User: The site on the transcriptional repressor NrdR mixes greasy side chains with charged ones, so a minibinder has to cover nonpolar surface without burying unpaired charges. How do changes to this design cope with that?

Target: MDCPFCSKDTKVTDKRSSPEGVRRRRECLKCEKRFTTYEKVSRAEIFVIKKDGRREKFSREKLEGGIERAFEKRPVPKEKISKMINEIEERIANLGKKEVQSKKIGELVVRGIKKLDHVAYIRFASVYKDFQDIKDFKEELRGL

Starting binder: NREKEVYRKYFRLLMRESRENGFEDLYNEAKSMYEYGLDDPDVADKLVKLILEVGDALEEKEKQ

The two are predicted to dock like this:
């Protein structure tokens, strides 16, 4: 890789691999400046199709924010919440589609939250789903 | 706040469904939560319980 400051050759001085990618510390052979590069698998962008037809780029951070609010003050280990979020992202990616309906993402999230905590489920589902019928709400809670 | 408004909405729905179907004990419980229970630290767990109880009662009434 060429130096981003002077365009001469660089060398790798340190390499660390993780599930999220490869981190390399590099040094320019001419100007001796040091910099860090990150290498990760490029994945096609996934877009969320809203109810009104609008397209929005999928954001893990936005998904995390909504889920974290649902678990506020709940006695659920942070590790379990993070694992659930990772599984939801994997399922979205494994759909193999460039565009995913907002409703589908909500369904995946609701099922995941429900397995961890009924209170967090109510908090999240009330924003996502507008239950007008107690029988439908009961059936959702029981995992129909 | 938003969470309390969610509880208020669903306790009101539970009151309506219970009253319309003659579930007087369930109605009184939902009304008590609606009026006095929104700040109860167990409000969400009690809401879940009531939804299941009213839903079961509705289902039983339809079966005769």
């Amino acid at each position: 890789m060429d130096c981003p400051f002077c365009s001469k050759d660089t060398k790798v001085t340190d390499k660390r691999s993780s599930p999220e990618g490869v981190r390399r510390r590099r040094e320019c052979l001419k100007c001796e400046k040091r910099f860090t590069t990150y290498e990760k698998v490029s994945r096609a962008e996934i877009f969320v199709i809203k109810k009104d037809g609008r397209r929005e780029k999928f954001s893990r951070e936005k998904l995390e924010g909504g889920i974290e609010r649902a678990f506020e003050k709940r006695p659920v280990p942070k590790e379990k919440i993070s694992k659930m979020i990772n599984e939801i992202e994997e399922r979205i990616a494994n759909l193999g589609k460039k565009e995913v309906q907002s409703k589908k993402i909500g369904e995946l999230v609701v099922r995941g939250i429900k397995k961890l905590d009924h209170v967090a489920y109510i908090r999240f589902a009330s924003v996502y789903k507008d239950f007008q019928d107690i029988k439908d709400f009961k059936e959702e809670l029981r995992g129909l | 706040n938003r969470e309390k408004e969610v509880y208020r909405k669903y306790f009101r729905l539970l009151m309506r469904e219970s009253r319309e179907n003659g579930f007087e004990d369930l109605y009184n419980e939902a009304k008590s939560m609606y009026e006095y229970g929104l700040d109860d630290p167990d409000v969400a767990d009690k809401l879940v319980k009531l939804i299941l109880e009213v839903g079961d009662a509705l289902e039983e009434k339809e079966k005769q």

Model: The structures and binding outcomes here all come from computation, not measurement. Each variant changes the binder and is compared with the running best, initially the starting design.

User: What does Arg2Leu/Ile51Met do, in a loop and helix 3 respectively?

Model: The starting design has no reliable placement on NrdR, so none of its residues has known partners. The predicted effect is negative. The variant's placement is uncertain too, and neither change can be blamed alone.

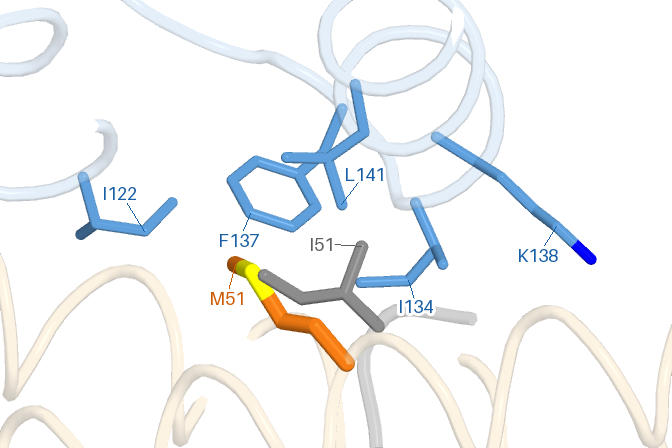
Ile51Met is shown with the old side chain gray, the new one orange, and target residues including Phe137 and Leu141 blue. Only one of the repeated predictions is pictured each time, with dashes for its possible hydrogen bonds; the text counts only contacts that most of the models share.

User: What about reversing a charge in helix 3 with Glu62Lys?

Model: That gives a poorer predicted binder, with no trustworthy contacts to explain why.

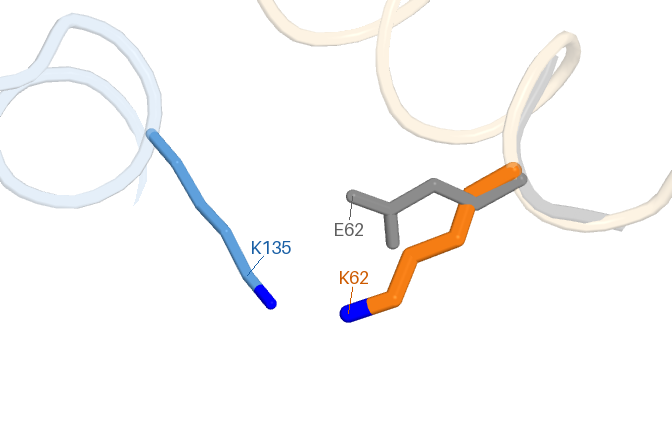
Glu62Lys appears with target Lys135, the old binder overlaid on the new pose.

User: And Lys9Leu, in helix 1?

Model: Trading this positive charge for a hydrocarbon is predicted to be harmful. How the binder sits remains unresolved.

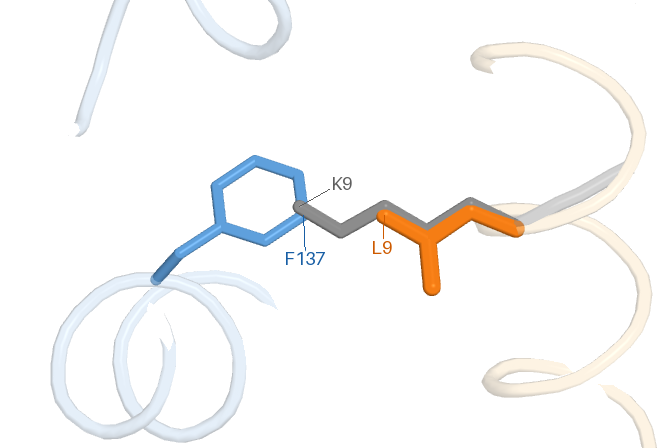
Lys9Leu appears with target Phe137, the old binder overlaid on the new pose.

User: Leu13Ile only moves a side-chain branch in helix 1. Does that matter?

Model: Its predicted effect is negative. Isoleucine generally suits helices less well than leucine, which may contribute, but no dependable interface shows the cause.

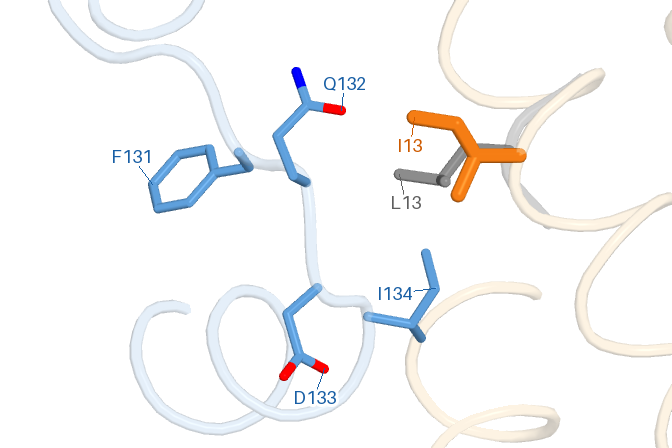
Leu13Ile is shown with target residues Phe131 through Ile134.

User: How does Lys9Glu fare, putting an acid in helix 1?

Model: It is a poorer predicted binder, again without a settled position on the target.

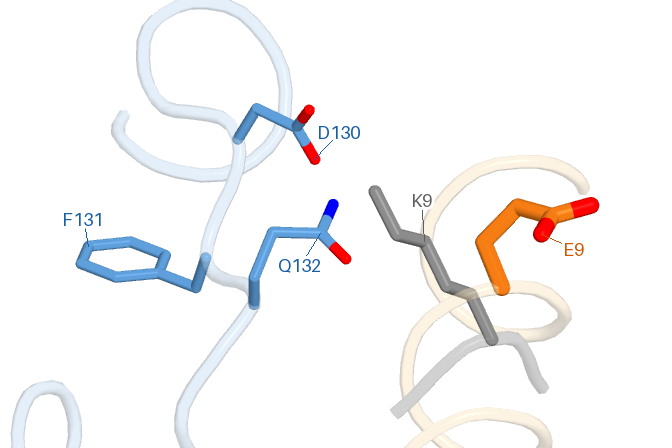
Lys9Glu is shown with target Asp130, Phe131 and Gln132.

User: What happens with Val48Asp in helix 3?

Model: It is predicted to be harmful. Aspartate is costlier to bury than valine, though the uncertain placement leaves that explanation a guess.

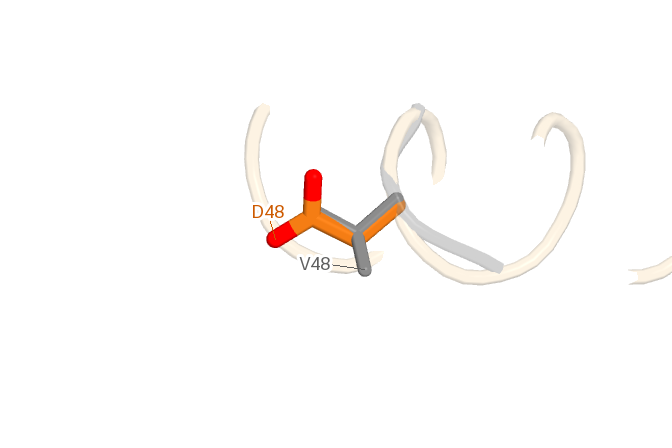
Val48Asp is shown with the old binder overlaid on the new pose and no target residue near enough to draw.

User: And an aromatic ring in helix 1, with Lys9Tyr?

Model: The predicted effect is negative. Leucine, glutamate and tyrosine all remove the positive charge, suggesting that it matters, although no reliable contacts confirm this here.

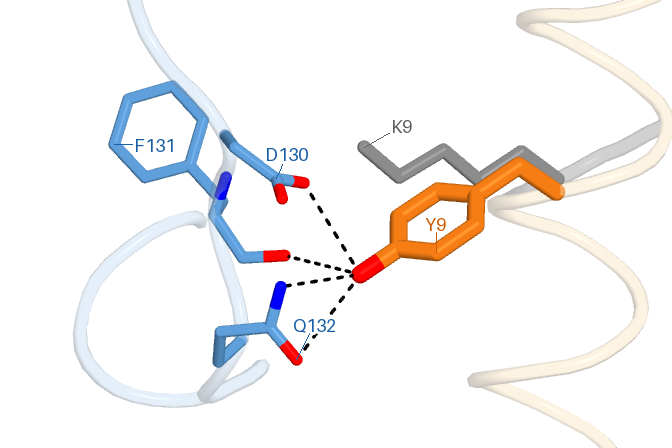
Lys9Tyr is shown with target Asp130, Phe131 and Gln132.

User: What of Leu52Thr in helix 3?

Model: The smaller, more polar residue makes a poorer predicted binder. Lost nonpolar surface is a possible cause, but the interface stays undefined.

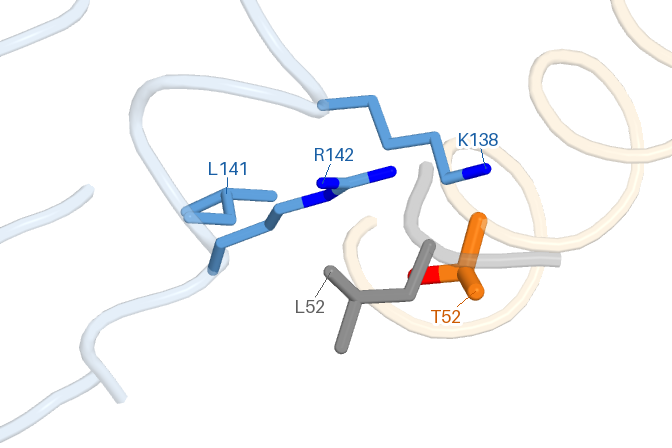
Leu52Thr is shown with target Lys138, Leu141 and Arg142.

User: And Tyr10Asn in helix 1?

Model: Replacing the ring with a small amide is predicted to be harmful. The complex is too uncertain to say why.

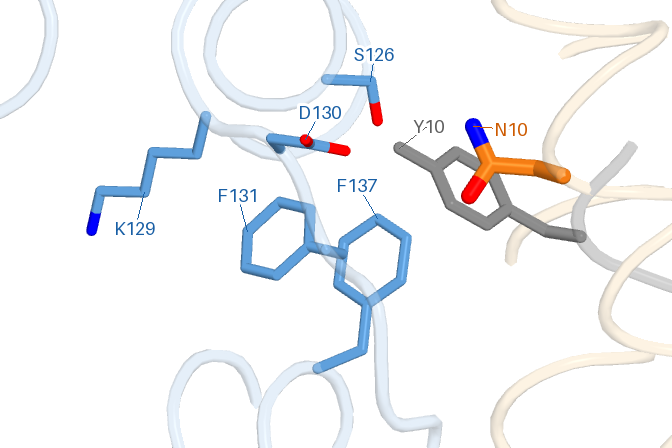
Tyr10Asn is shown with target residues including Ser126, Phe131 and Phe137.

User: How about Leu52Lys/Glu62Lys, both in helix 3?

Model: Their predicted effect is negative, with no clear placement. Glu62Lys is unfavorable alone, so the part Leu52Lys plays is unclear. The starting design remains the running best.

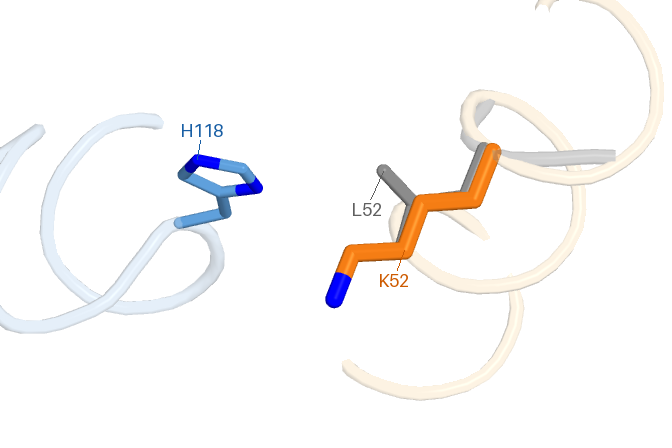
Leu52Lys appears with target His118, the old binder overlaid on the new pose.

User: What does Ala44Gly do in helix 3?

Model: Ala44 has no assignable partners in the starting design. Removing its methyl group gives a far better predicted binder, which becomes the running best. The binder now has a defined position, with Gly44 just grazing target Val119. Glycine usually destabilizes helices, but here it may let the helix approach the target more closely. So light a contact cannot itself explain the size of the gain.

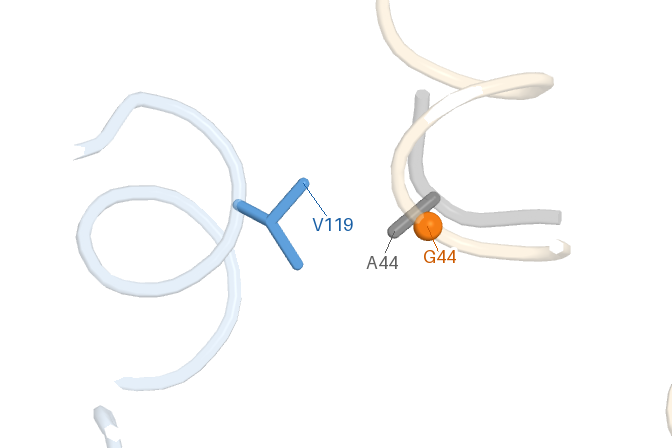
Ala44Gly is shown with target Val119.

User: With Gly44 carried forward, what about Leu13Gln?

Model: Leu13, in helix 1, rests against target Gln132 and Ile134. The change is predicted to be harmful. Gln13 still meets Ile134 and hydrogen-bonds to the backbone of Gln132. However, binder Tyr10 loses its hydrogen bond to the backbone of target Phe131, while picking up contact with target Ser126. With isoleucine also unfavorable, leucine's particular shape seems to matter as well as its greasiness.

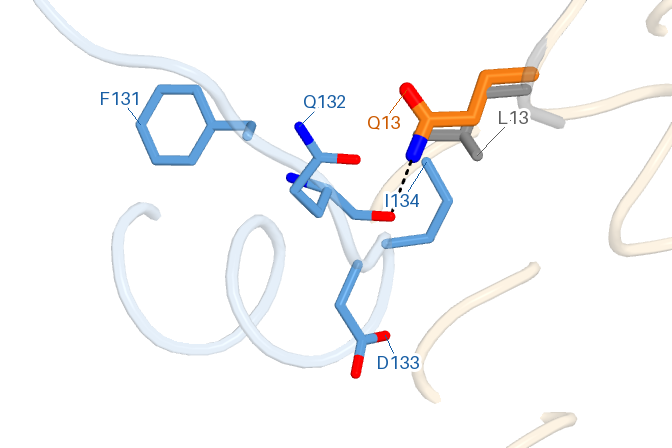
Leu13Gln is shown with target residues Phe131 through Ile134.

User: And Glu3Trp/Val6Ile, both in helix 1?

Model: Glu3 lies against target Arg123 and forms a salt bridge with it, while Val6 touches target Ser126. The predicted effect is positive, and both changes join the running best.

Trp3 gives up the salt bridge but spreads over target Arg69, Ala70 and Arg123, and Ile6 stays on Ser126. Binder Arg16 gains a hydrogen bond to the backbone of target Gln132, while binder Leu58 leaves target Lys135. Like charges draw together (binder Arg2 with target Arg69, binder Glu17 with target Asp133) and also separate (binder Glu59 from target Glu139). A broad ring lying against arginines plausibly helps, but neither change is tested alone, so the credit cannot be divided.

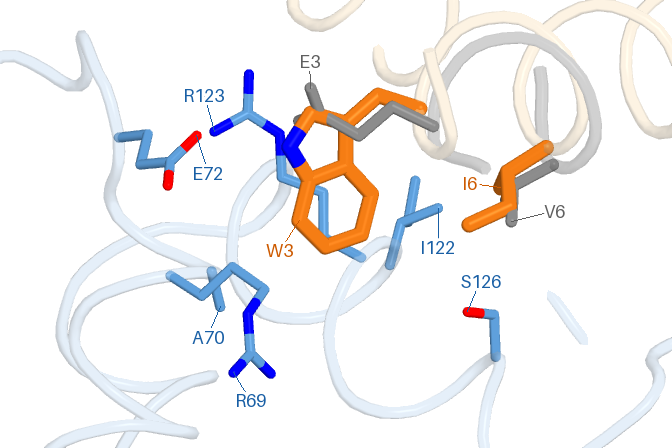
Glu3Trp/Val6Ile is shown with target residues including Arg69, Ala70, Arg123 and Ser126.

User: What about Ser32Asp in helix 2?

Model: Ser32 makes no lasting contact with the target. The predicted effect is about neutral, and the running best keeps serine. Asp32 finds no steady partner either, which probably explains the indifference.

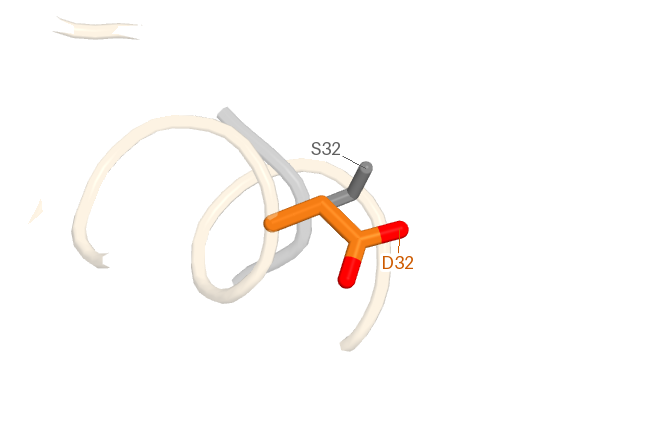
Ser32Asp is shown with no target residue near enough to draw.

User: How does Glu17Met fare in helix 1?

Model: Glu17 leans on target Ile134 and hydrogen-bonds to its backbone, close to the like charge of target Asp133. The variant is a poorer predicted binder. Met17 still touches Ile134 but loses the hydrogen bond. Binder Tyr10 and Arg16 also lose theirs to the target backbone at Phe131 and Gln132, though binder Leu58 regains target Lys135. Glutamate's backbone anchor appears to be worth more than relief from charge repulsion.

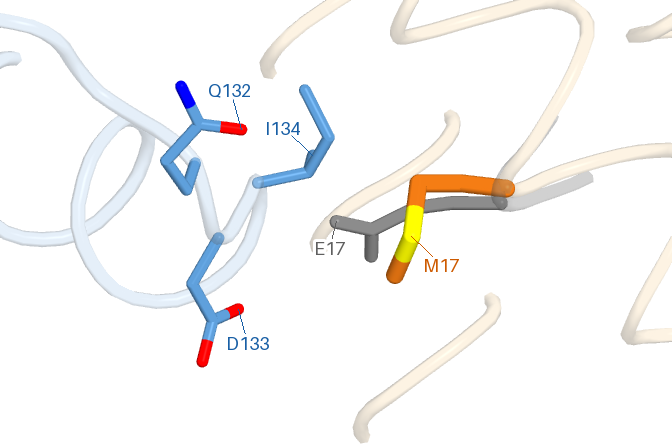
Glu17Met is shown with target Gln132, Asp133 and Ile134.

User: And Glu17Leu?

Model: This replaces the same glutamate, bonded to target Ile134, and the predicted effect is strongly negative. Leu17 touches Ile134, with the same hydrogen bonds lost and the same Leu58 contact regained as with methionine. Binder Glu59 also nears the like charge of target Glu139. The missing anchor is again the likely cause, though the contacts do not clearly explain why leucine costs so much more.

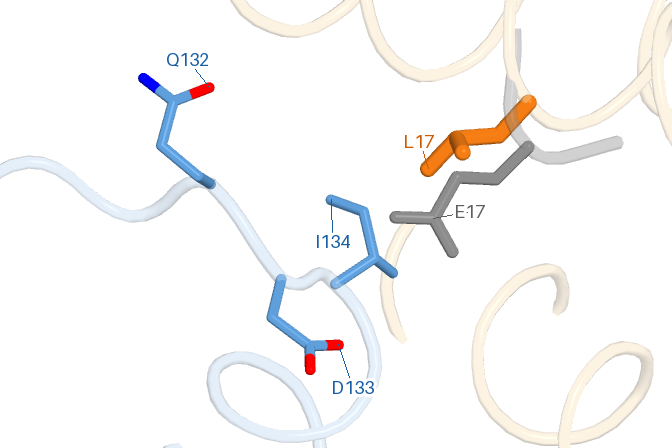
Glu17Leu is shown with target Gln132, Asp133 and Ile134.

User: What does Leu58Ile do in helix 3?

Model: Leu58 sits against target Ile134. The change is predicted to be helpful and enters the running best. Ile58 only brushes target Ile134 and Lys135, while binder Glu17 now presses against target Asp133. Binder Arg16 loses its hydrogen bond to target Gln132, and binder Glu62 loses its close packing with Lys135. These contacts offer no clear reason for the gain.

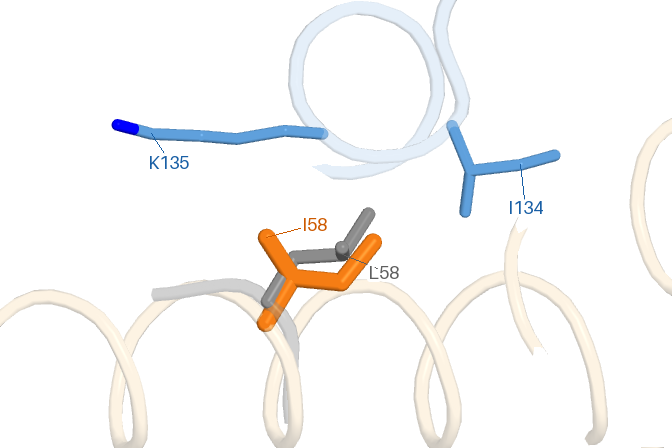
Leu58Ile is shown with target Ile134 and Lys135.

User: Which design comes out best overall?

Model: The one carrying Glu3Trp/Val6Ile/Ala44Gly/Leu58Ile, a far better predicted binder than the start, with a confidently modelled interface.

Final binder: NRWKEIYRKYFRLLMRESRENGFEDLYNEAKSMYEYGLDDPDVGDKLVKLILEVGDAIEEKEKQ

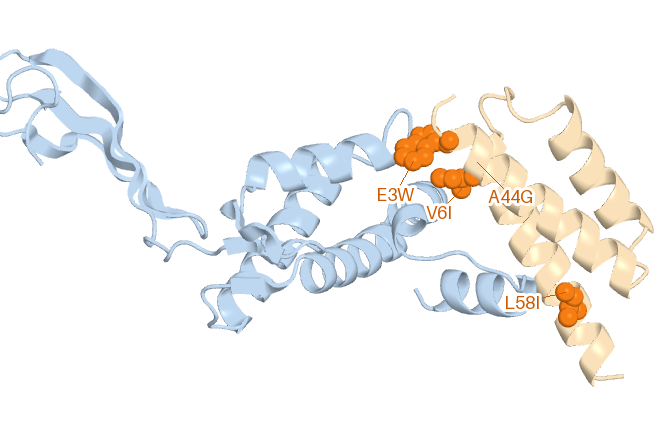
The whole final complex is shown with the target pale blue, the binder pale orange, and side chains that differ from the start as orange spheres.

User: So what does this target want from a binder?

Model: The predictions favor a nonpolar face built from helices 1 and 3. On helix 1, aromatic Tyr10 covers target Ile122, Phe131 and Phe137, while Leu13 and Leu14 meet target Ile134. Trp3 and Ile6, favored as a pair, end up against target Arg123 and Ser126. On helix 3, Val48 meets target His118 and Val119, Ile51 and Leu52 lie against target Lys138 and Leu141, and Val54 reaches Ile134. Glycine is strongly preferred to alanine at binder position 44, and isoleucine is preferred to leucine at 58.

They also favor polar anchors: binder Tyr10 and Glu17 hydrogen-bond to the target backbone at Phe131 and Ile134, and binder Tyr7 to target Arg123. Complementary charges complete the modelled interface, though most are not tested individually. The binder's acids pair with target bases: Asp45 with Arg74, Asp56 with Lys138 and Arg142, Glu59 with Lys138, and Glu62 with Lys135. Binder Arg2 and Lys9 pair with target Glu72 and Asp130.

The predictions argue against replacing binder Leu13 with glutamine, and especially against trading the backbone hydrogen bond of Glu17 for nonpolar contact alone. More tentatively, since those variants lack a reliable placement, they disfavor removing the binder's charge at 9, reversing it at 62, or putting small polar residues at 10, 48 or 52.